# Substitutions in a nanobody against a HicB-like antitoxin

The target was a bacterial protein containing the HicB-like antitoxin domain of a toxin-antitoxin system.

Target sequence: MRYPIAIEPGDATHAFGVVIPDLPGCFSAGDTLDEAIDNAREAAELWLATVIEDGGSAPPARSFAEHHVNPEFFGWIWAVISIDPATLTTKNVNQCARFLGTS

Starting nanobody, numbered sequentially along the chain: QLQLVESGGGLVQAGGSLRLSCTASGRTYIMGWFRQGPGKEREFVASISGSRGRTYYADSVKGRFTISRDNAKNTLYLQMNSLKSEDTAVYYCAKLNRHHVGPSGQYKYLVDVWGKGTRVTVSS

Predicted complex (target, then binder):
Amino acid sequence: MRYPIAIEPGDATHAFGVVIPDLPGCFSAGDTLDEAIDNAREAAELWLATVIEDGGSAPPARSFAEHHVNPEFFGWIWAVISIDPATLTTKNVNQCARFLGTS
Amino acid sequence: QLQLVESGGGLVQAGGSLRLSCTASGRTYIMGWFRQGPGKEREFVASISGSRGRTYYADSVKGRFTISRDNAKNTLYLQMNSLKSEDTAVYYCAKLNRHHVGPSGQYKYLVDVWGKGTRVTVSS
């Protein structure tokens, strides 16, 4: 499955930031563009695995045209991440020991 | 390597106020405050992300605590008002690489770098 991601460009004081518009509350960052994209994939997998564990389903991705007009993302870099449905079942949720809490 | 240095902890009377500071030595995007009370697990307090300063708060501190950031000084702040005895904890500054607010309002996050912590004691 694929989701568009919006990337706030980095500069001297900011790392790269990533918002996944179709996954509300899913954010990531990285010191490089490649790191930010890799972190976004992991964040999306954990977000989606949590929803599935709670009995929900993966939200549909809206089109790039629907997201592109959002002024919040003007000047941002757009990319697409691919999520392997097999990673959403158990192991990524159980391997999220790097998360230090809920609520 | 990035370093986070907290300051501003101390002893304060219940109902009082305190402001914590955290200076970062490098680039950041998502920053947060966490705390660990006596006999408790470390818990999320607040986060701020992006150039527009999008903020999130734990329910226990909403309306009392304010997170902010001065990008020119590369400094993160936590203004703590109306302090209660249950706010007694070691407060940690953190750089996050991932932050999730799930559909049920739960917070999940991955901390990249922790600060050393600053102790806050709220006396009755």

All structures and changes in binding described here were predicted by computation, and none was measured in an experiment.

## Arg98→Ile

Computed binding went up sharply when the nanobody's Arg98 became isoleucine. The arginine had hydrogen-bonded to target Asn39 and formed a salt bridge with Glu42. Isoleucine gave up both but still lay against target Glu42 and Ala43, suggesting that a compact hydrophobic group suited this helical surface better than a long, charged one. The substitution was carried forward.

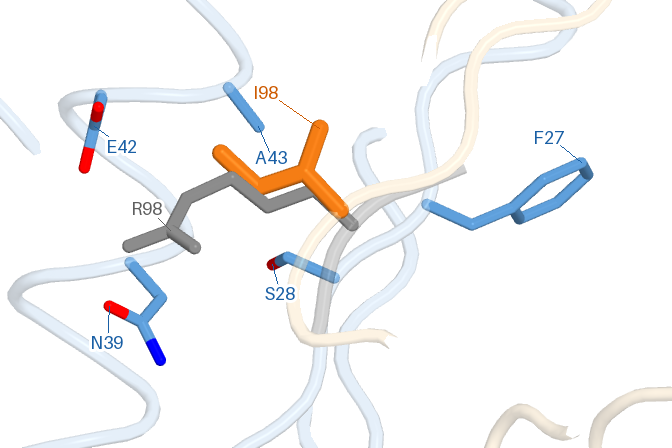
Arg98→Ile, with the old side chain in gray, the new one in orange, and target residues including Asn39, Glu42 and Ala43 in blue. Here and below, any dashes link polar atoms that lie close in one sampled model; some don't hold up in repeat predictions, and the text doesn't count them.

## Val111→His

With Val111→His added, the design underperformed the best so far in silico. Valine had only grazed target Phe99, and histidine just brushed the neighboring Leu100. Contacts appeared elsewhere, including a hydrogen bond from binder Gln106 to target Asp54, so the structure offered no clear reason for the decline. Val111 stayed.

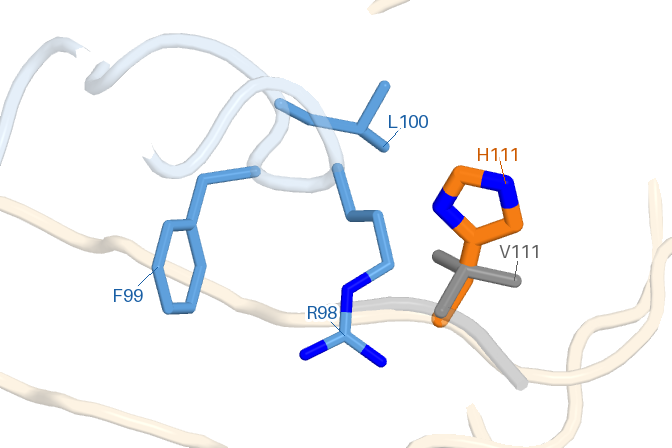
Val111→His beside target Arg98, Phe99 and Leu100.

## His99→Phe

His99→Phe in the binder was predicted to be highly advantageous. Both residues made the same main-chain hydrogen bond to Phe27, in a target strand, so the contacts did not explain the gain. A nonpolar ring may have supported the binder's own loop better. Phe99 joined Ile98 in the best design so far.

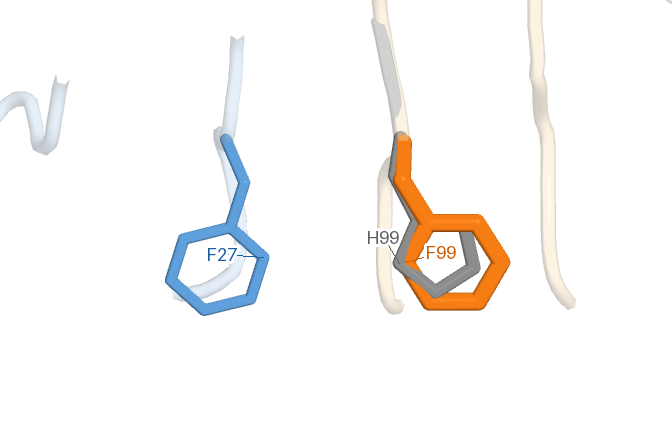
His99→Phe next to target Phe27.

## Tyr29→Ser

The Tyr29→Ser design was expected to be a much weaker binder and was set aside. Tyrosine had hydrogen-bonded to target Glu8 while covering strand residues Ala15, Phe16, Gly17 and Ala29. Serine touched only Ala15, and was probably too short either to cover that surface or to reach the carboxylate.

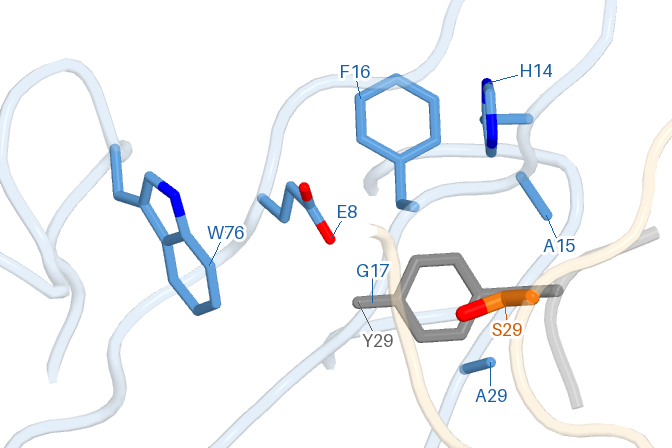
Tyr29→Ser among target Glu8, Ala15, Phe16, Gly17 and Ala29.

## Asn97→Ser

Asn97→Ser left computed binding about where it was. The binder's main chain still paired with that of target Ala29, although the asparagine's contact with target Asn39 disappeared. The backbone bond, which either residue could supply, seemed to be what mattered here. Asn97 was retained.

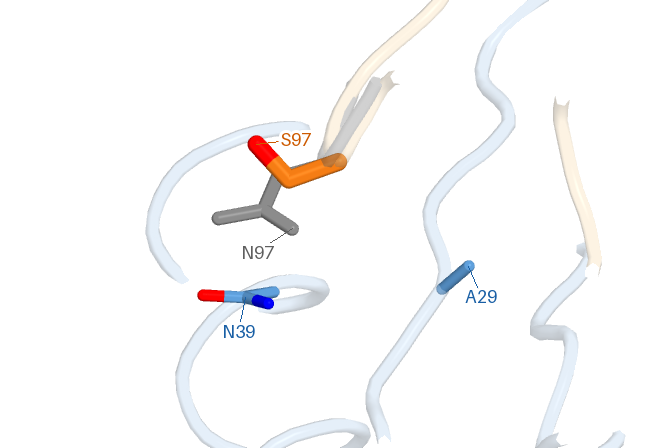
Asn97→Ser with target Ala29 and Asn39.

## Tyr109→Phe

Tyr109→Phe was predicted to be tolerated, with no real gain or loss. Tyrosine had rested on Leu100 in the target's C-terminal tail, and phenylalanine kept that contact while also meeting Gly101. The hydroxyl therefore looked dispensable, though the substitution was not carried forward.

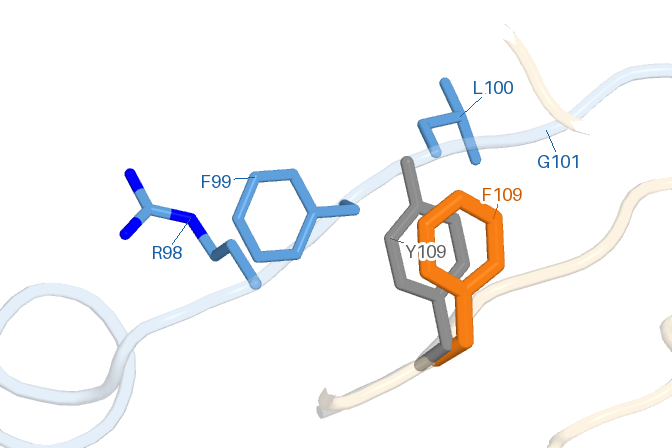
Tyr109→Phe alongside target Arg98, Phe99, Leu100 and Gly101.

## Tyr109→Leu

At the same position, Tyr109→Leu sent computed binding steeply down. Leucine no longer sat against target Leu100 and only skimmed the target's Arg98 and Phe99. Farther off, binder His100 lost its contacts with target Cys26 and Ala43. Hydrophobicity alone apparently could not replace the reach and flat face of a ring, and Tyr109 remained.

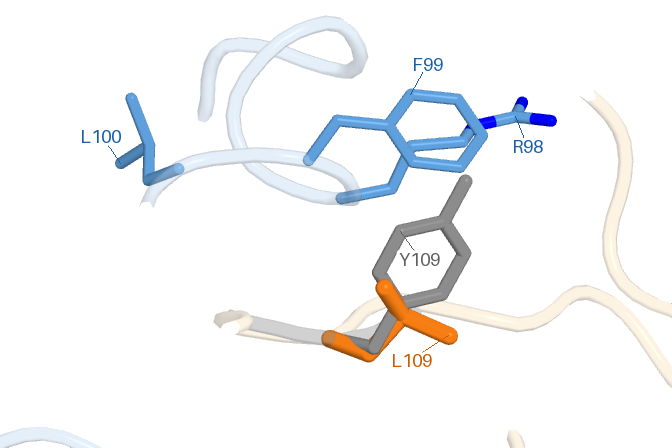
Tyr109→Leu near target Arg98, Phe99 and Leu100.

## Tyr29→Gln

The Tyr29→Gln design roughly matched the best so far in silico and did not replace it. Like tyrosine, glutamine hydrogen-bonded to target Glu8 and lay across Ala15, Phe16, Gly17 and Ala29. Set beside the serine result, this suggested that length and a well-placed hydrogen-bond donor mattered more than aromaticity.

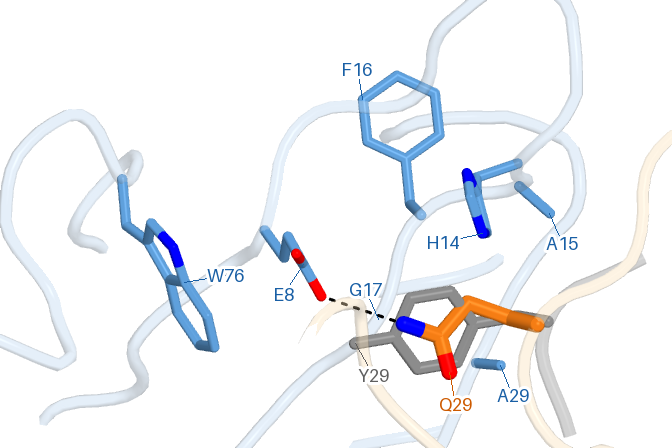
Tyr29→Gln with target Glu8, Ala15, Phe16, Gly17 and Ala29.

## Phe99→Tyr

Phe99→Tyr in the binder was predicted to be severely damaging. The main-chain bond to target Phe27 survived, and tyrosine even added packing against that residue, so the contacts gave no explanation. Since histidine had also fared much worse than phenylalanine, one reading was that this site disfavored polar groups on the ring. The binder kept Phe99.

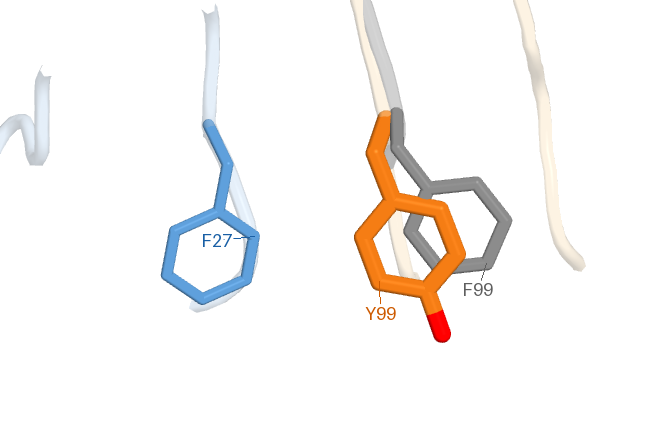
The binder's Phe99→Tyr substitution beside target Phe27.

## Tyr109→Asp

Tyr109→Asp gave a design expected to be a weaker binder, and it was dropped. Aspartate still touched target Leu100, as tyrosine had, but a small carboxylate was presumably a poor partner for that hydrocarbon side chain. The penalty was milder than with leucine, which had lost this contact.

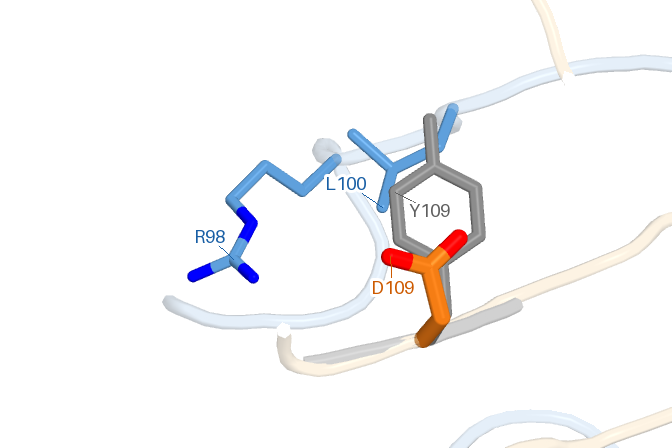
Tyr109→Asp with target Arg98 and Leu100.

## Ile98→Leu

With Ile98→Leu, the design underperformed by a wide margin in silico. Leucine preserved the contacts with target Glu42 and Ala43 and also reached Ser28, so lost packing at this position was not the explanation. Because the two residues are isomers, the result pointed to shape, with isoleucine's β-branch perhaps fitting more snugly or restraining the binder's backbone. Ile98 stayed.

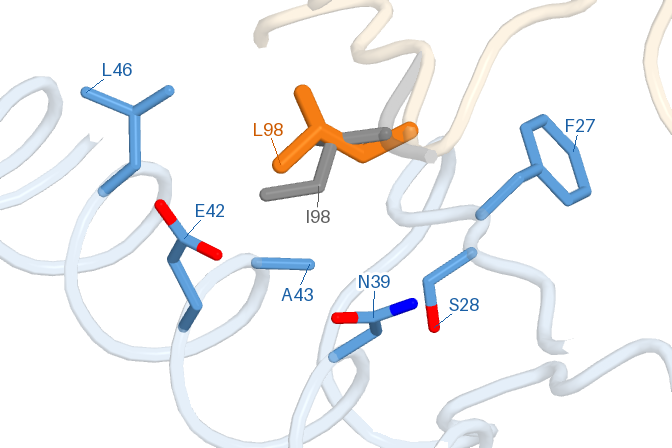
Ile98→Leu among target Ser28, Glu42 and Ala43.

## Tyr29→Arg

Computed binding went down with Tyr29→Arg, which was not kept. Arginine formed a salt bridge with target Glu8 and hydrogen bonds to the backbone of Pro9 and Ala15, but lost tyrosine's contact with Phe16. The binder's Arg27 also lost its bond to target Asp11, and its Arg54 came off target Phe27. The new polar interactions may not have repaid these losses and the cost of desolvating a charge.

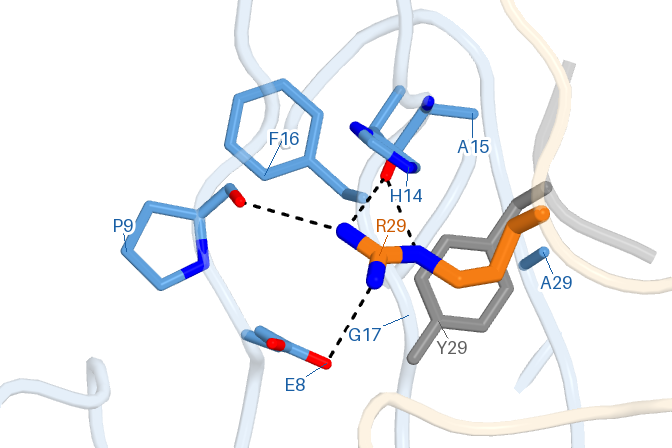
Tyr29→Arg near target Glu8, Pro9, Ala15 and Phe16.

## Ile98→Arg

Ile98→Arg, which restored the starting residue, was predicted to be very damaging. The hydrogen bond to target Asn39 and the salt bridge with Glu42 returned, while binder Asn97 lost touch with target Asn39 and binder His100 with target Ala43. As in the first comparison, charge pairing seemed worth less than a compact nonpolar fit, and isoleucine remained.

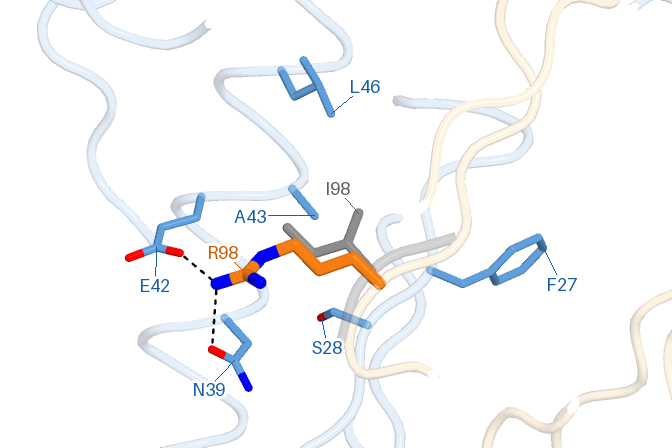
Ile98→Arg beside target Asn39, Glu42 and Ala43.

## His100→Lys

The design carrying His100→Lys was expected to be a far weaker binder and was discarded. Histidine had nestled among target Cys26, Ala43, Leu46 and Trp47, with a hydrogen bond to the Ala43 backbone. Lysine kept Leu46 and Trp47 and reached Thr50, but left Cys26 and Ala43. A flexible, charged side chain was probably ill suited to this largely hydrophobic patch.

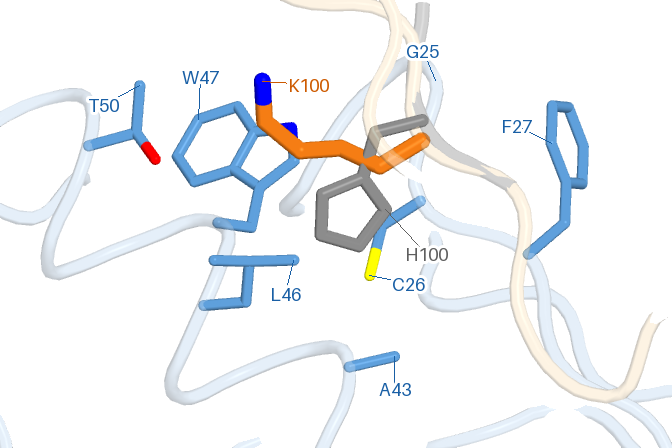
His100→Lys with target Cys26, Ala43, Leu46, Trp47 and Thr50.

## Val101→Asp

Val101→Asp underperformed the best design so far in silico, and valine was retained. Aspartate kept the main-chain bond to target Gly25 and added packing there, while the adjacent binder His100 lost its packing against target Ala43. A charge close to the target backbone, or the loss of β-branching, may have unsettled this stretch.

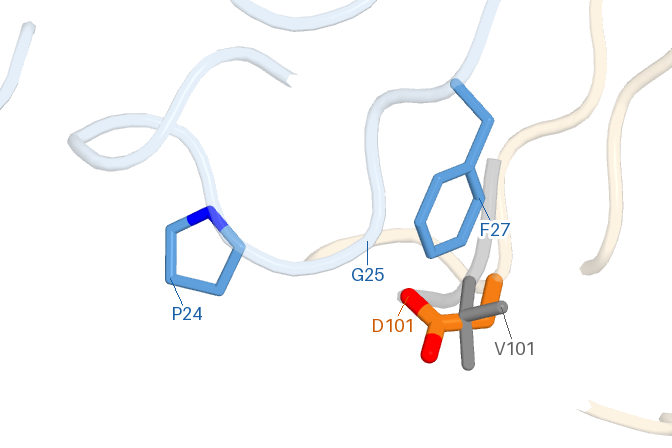
Val101→Asp near target Pro24, Gly25 and Phe27.

## Ser104→Gly

Computed binding was essentially unchanged by Ser104→Gly. Neither residue made a lasting contact with the target in this comparison, and the loss of a hydrogen bond from binder Lys108 to target Thr50 carried no evident cost. Ser104 stayed.

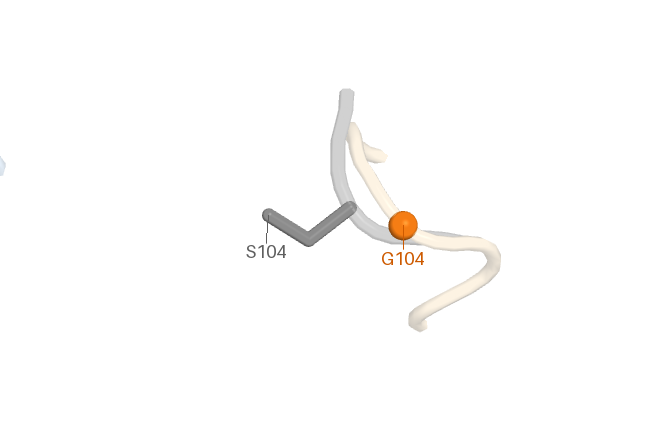
Ser104→Gly, with no target residue near enough to be shown.

## Ile98→Phe

Ile98→Phe brought computed binding down a long way and was not adopted. The ring touched target Ser28 and Leu46 as well as isoleucine's partners, Glu42 and Ala43, but binder His100 lost both its hydrogen bond and its packing with target Ala43. The extra bulk may have crowded the space between the target's strand and helix. As with leucine, touching more residues did not mean a better predicted fit.

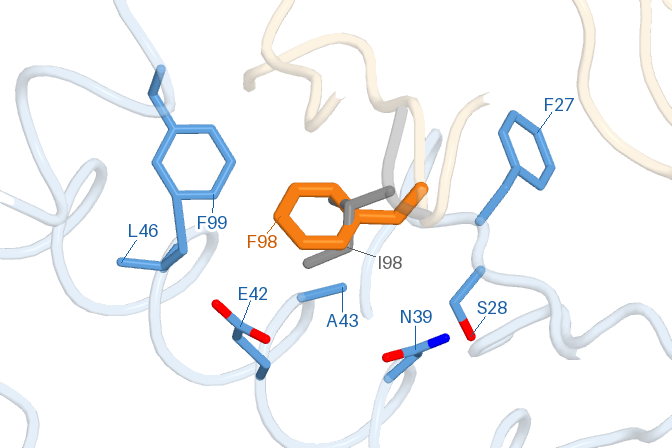
Ile98→Phe among target Ser28, Glu42, Ala43 and Leu46.

## His100→Ile

The His100→Ile design outperformed the best so far in silico and took its place. Isoleucine held on to target Cys26, Leu46 and Trp47 while giving up histidine's contacts with Ala43. Next door, the backbone of binder Val101 gained a hydrogen bond to target Trp47. Lysine had also left Ala43, with the opposite outcome, so the difference probably lay in offering this patch a nonpolar side chain.

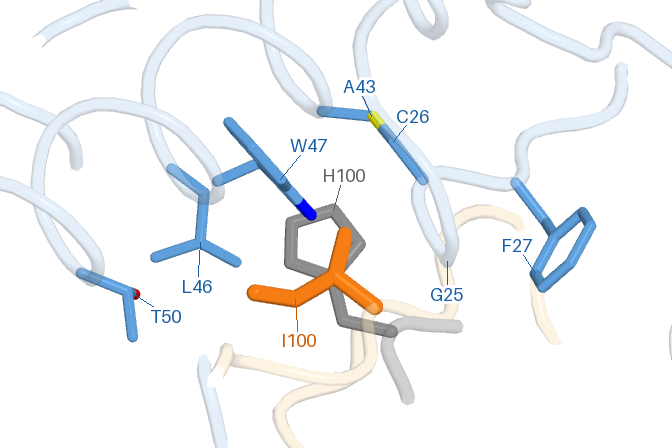
His100→Ile with target Cys26, Ala43, Leu46 and Trp47.

## Leu110→Ser

On that background, Leu110→Ser was predicted to be tolerated, with little change either way. Leucine had leaned on the target's Arg98, which serine scarcely reached, and binder Gln106 picked up a contact with target Thr102. The leucine's packing seemed to contribute little, but the substitution was not carried forward.

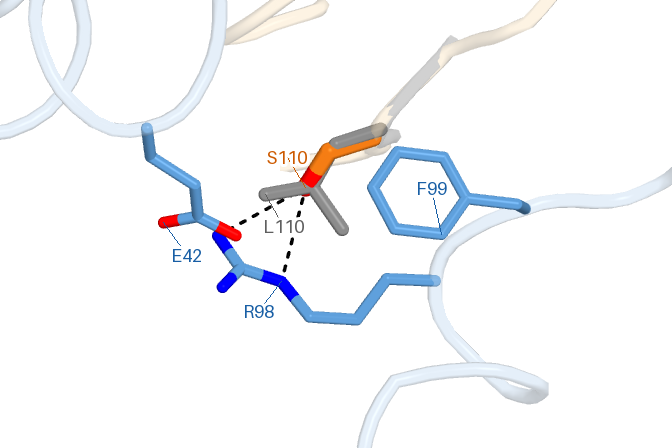
Leu110→Ser near target Glu42, Arg98 and Phe99.

## Arg98→Ile, His99→Phe and His100→Ile together

The best design overall combined these three adjacent substitutions in CDR3. It had a confidently modelled interface and was expected to be a much stronger binder than the starting nanobody.

Final sequence: QLQLVESGGGLVQAGGSLRLSCTASGRTYIMGWFRQGPGKEREFVASISGSRGRTYYADSVKGRFTISRDNAKNTLYLQMNSLKSEDTAVYYCAKLNIFIVGPSGQYKYLVDVWGKGTRVTVSS

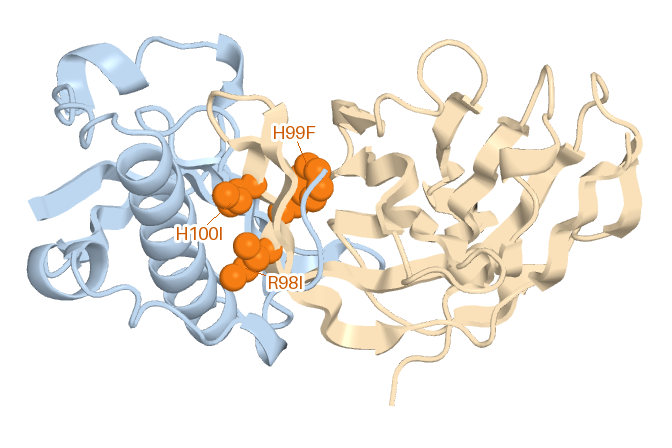
The whole final complex, with the target in pale blue, the binder in pale orange and the side chains that differ from the start as orange spheres.

Against this target, the predictions favored a binder whose residues 97, 99 and 101 made main-chain hydrogen bonds to target Ala29, Phe27 and Gly25, with nonpolar side chains of particular shapes between the ends of that stretch. Binder position 98 did best with isoleucine against target Glu42 and Ala43, position 99 with an unsubstituted phenyl ring, and position 100 with isoleucine on target Cys26, Leu46 and Trp47. Beyond this core, the models favored a long, neutral hydrogen-bond donor at binder position 29, tyrosine or glutamine, to reach target Glu8, and an aromatic ring at 109 to cover target Leu100. Binder positions 97, 104 and 110 each accepted a smaller residue.

The predictions argued against the charged residues tried at binder positions 29, 98, 100, 101 and 109, even where a salt bridge formed. They also disfavored serine at 29, a polar ring at 99 and histidine at 111. Nor was any hydrophobic residue sufficient: leucine or phenylalanine at 98, and leucine at 109, all carried large predicted penalties.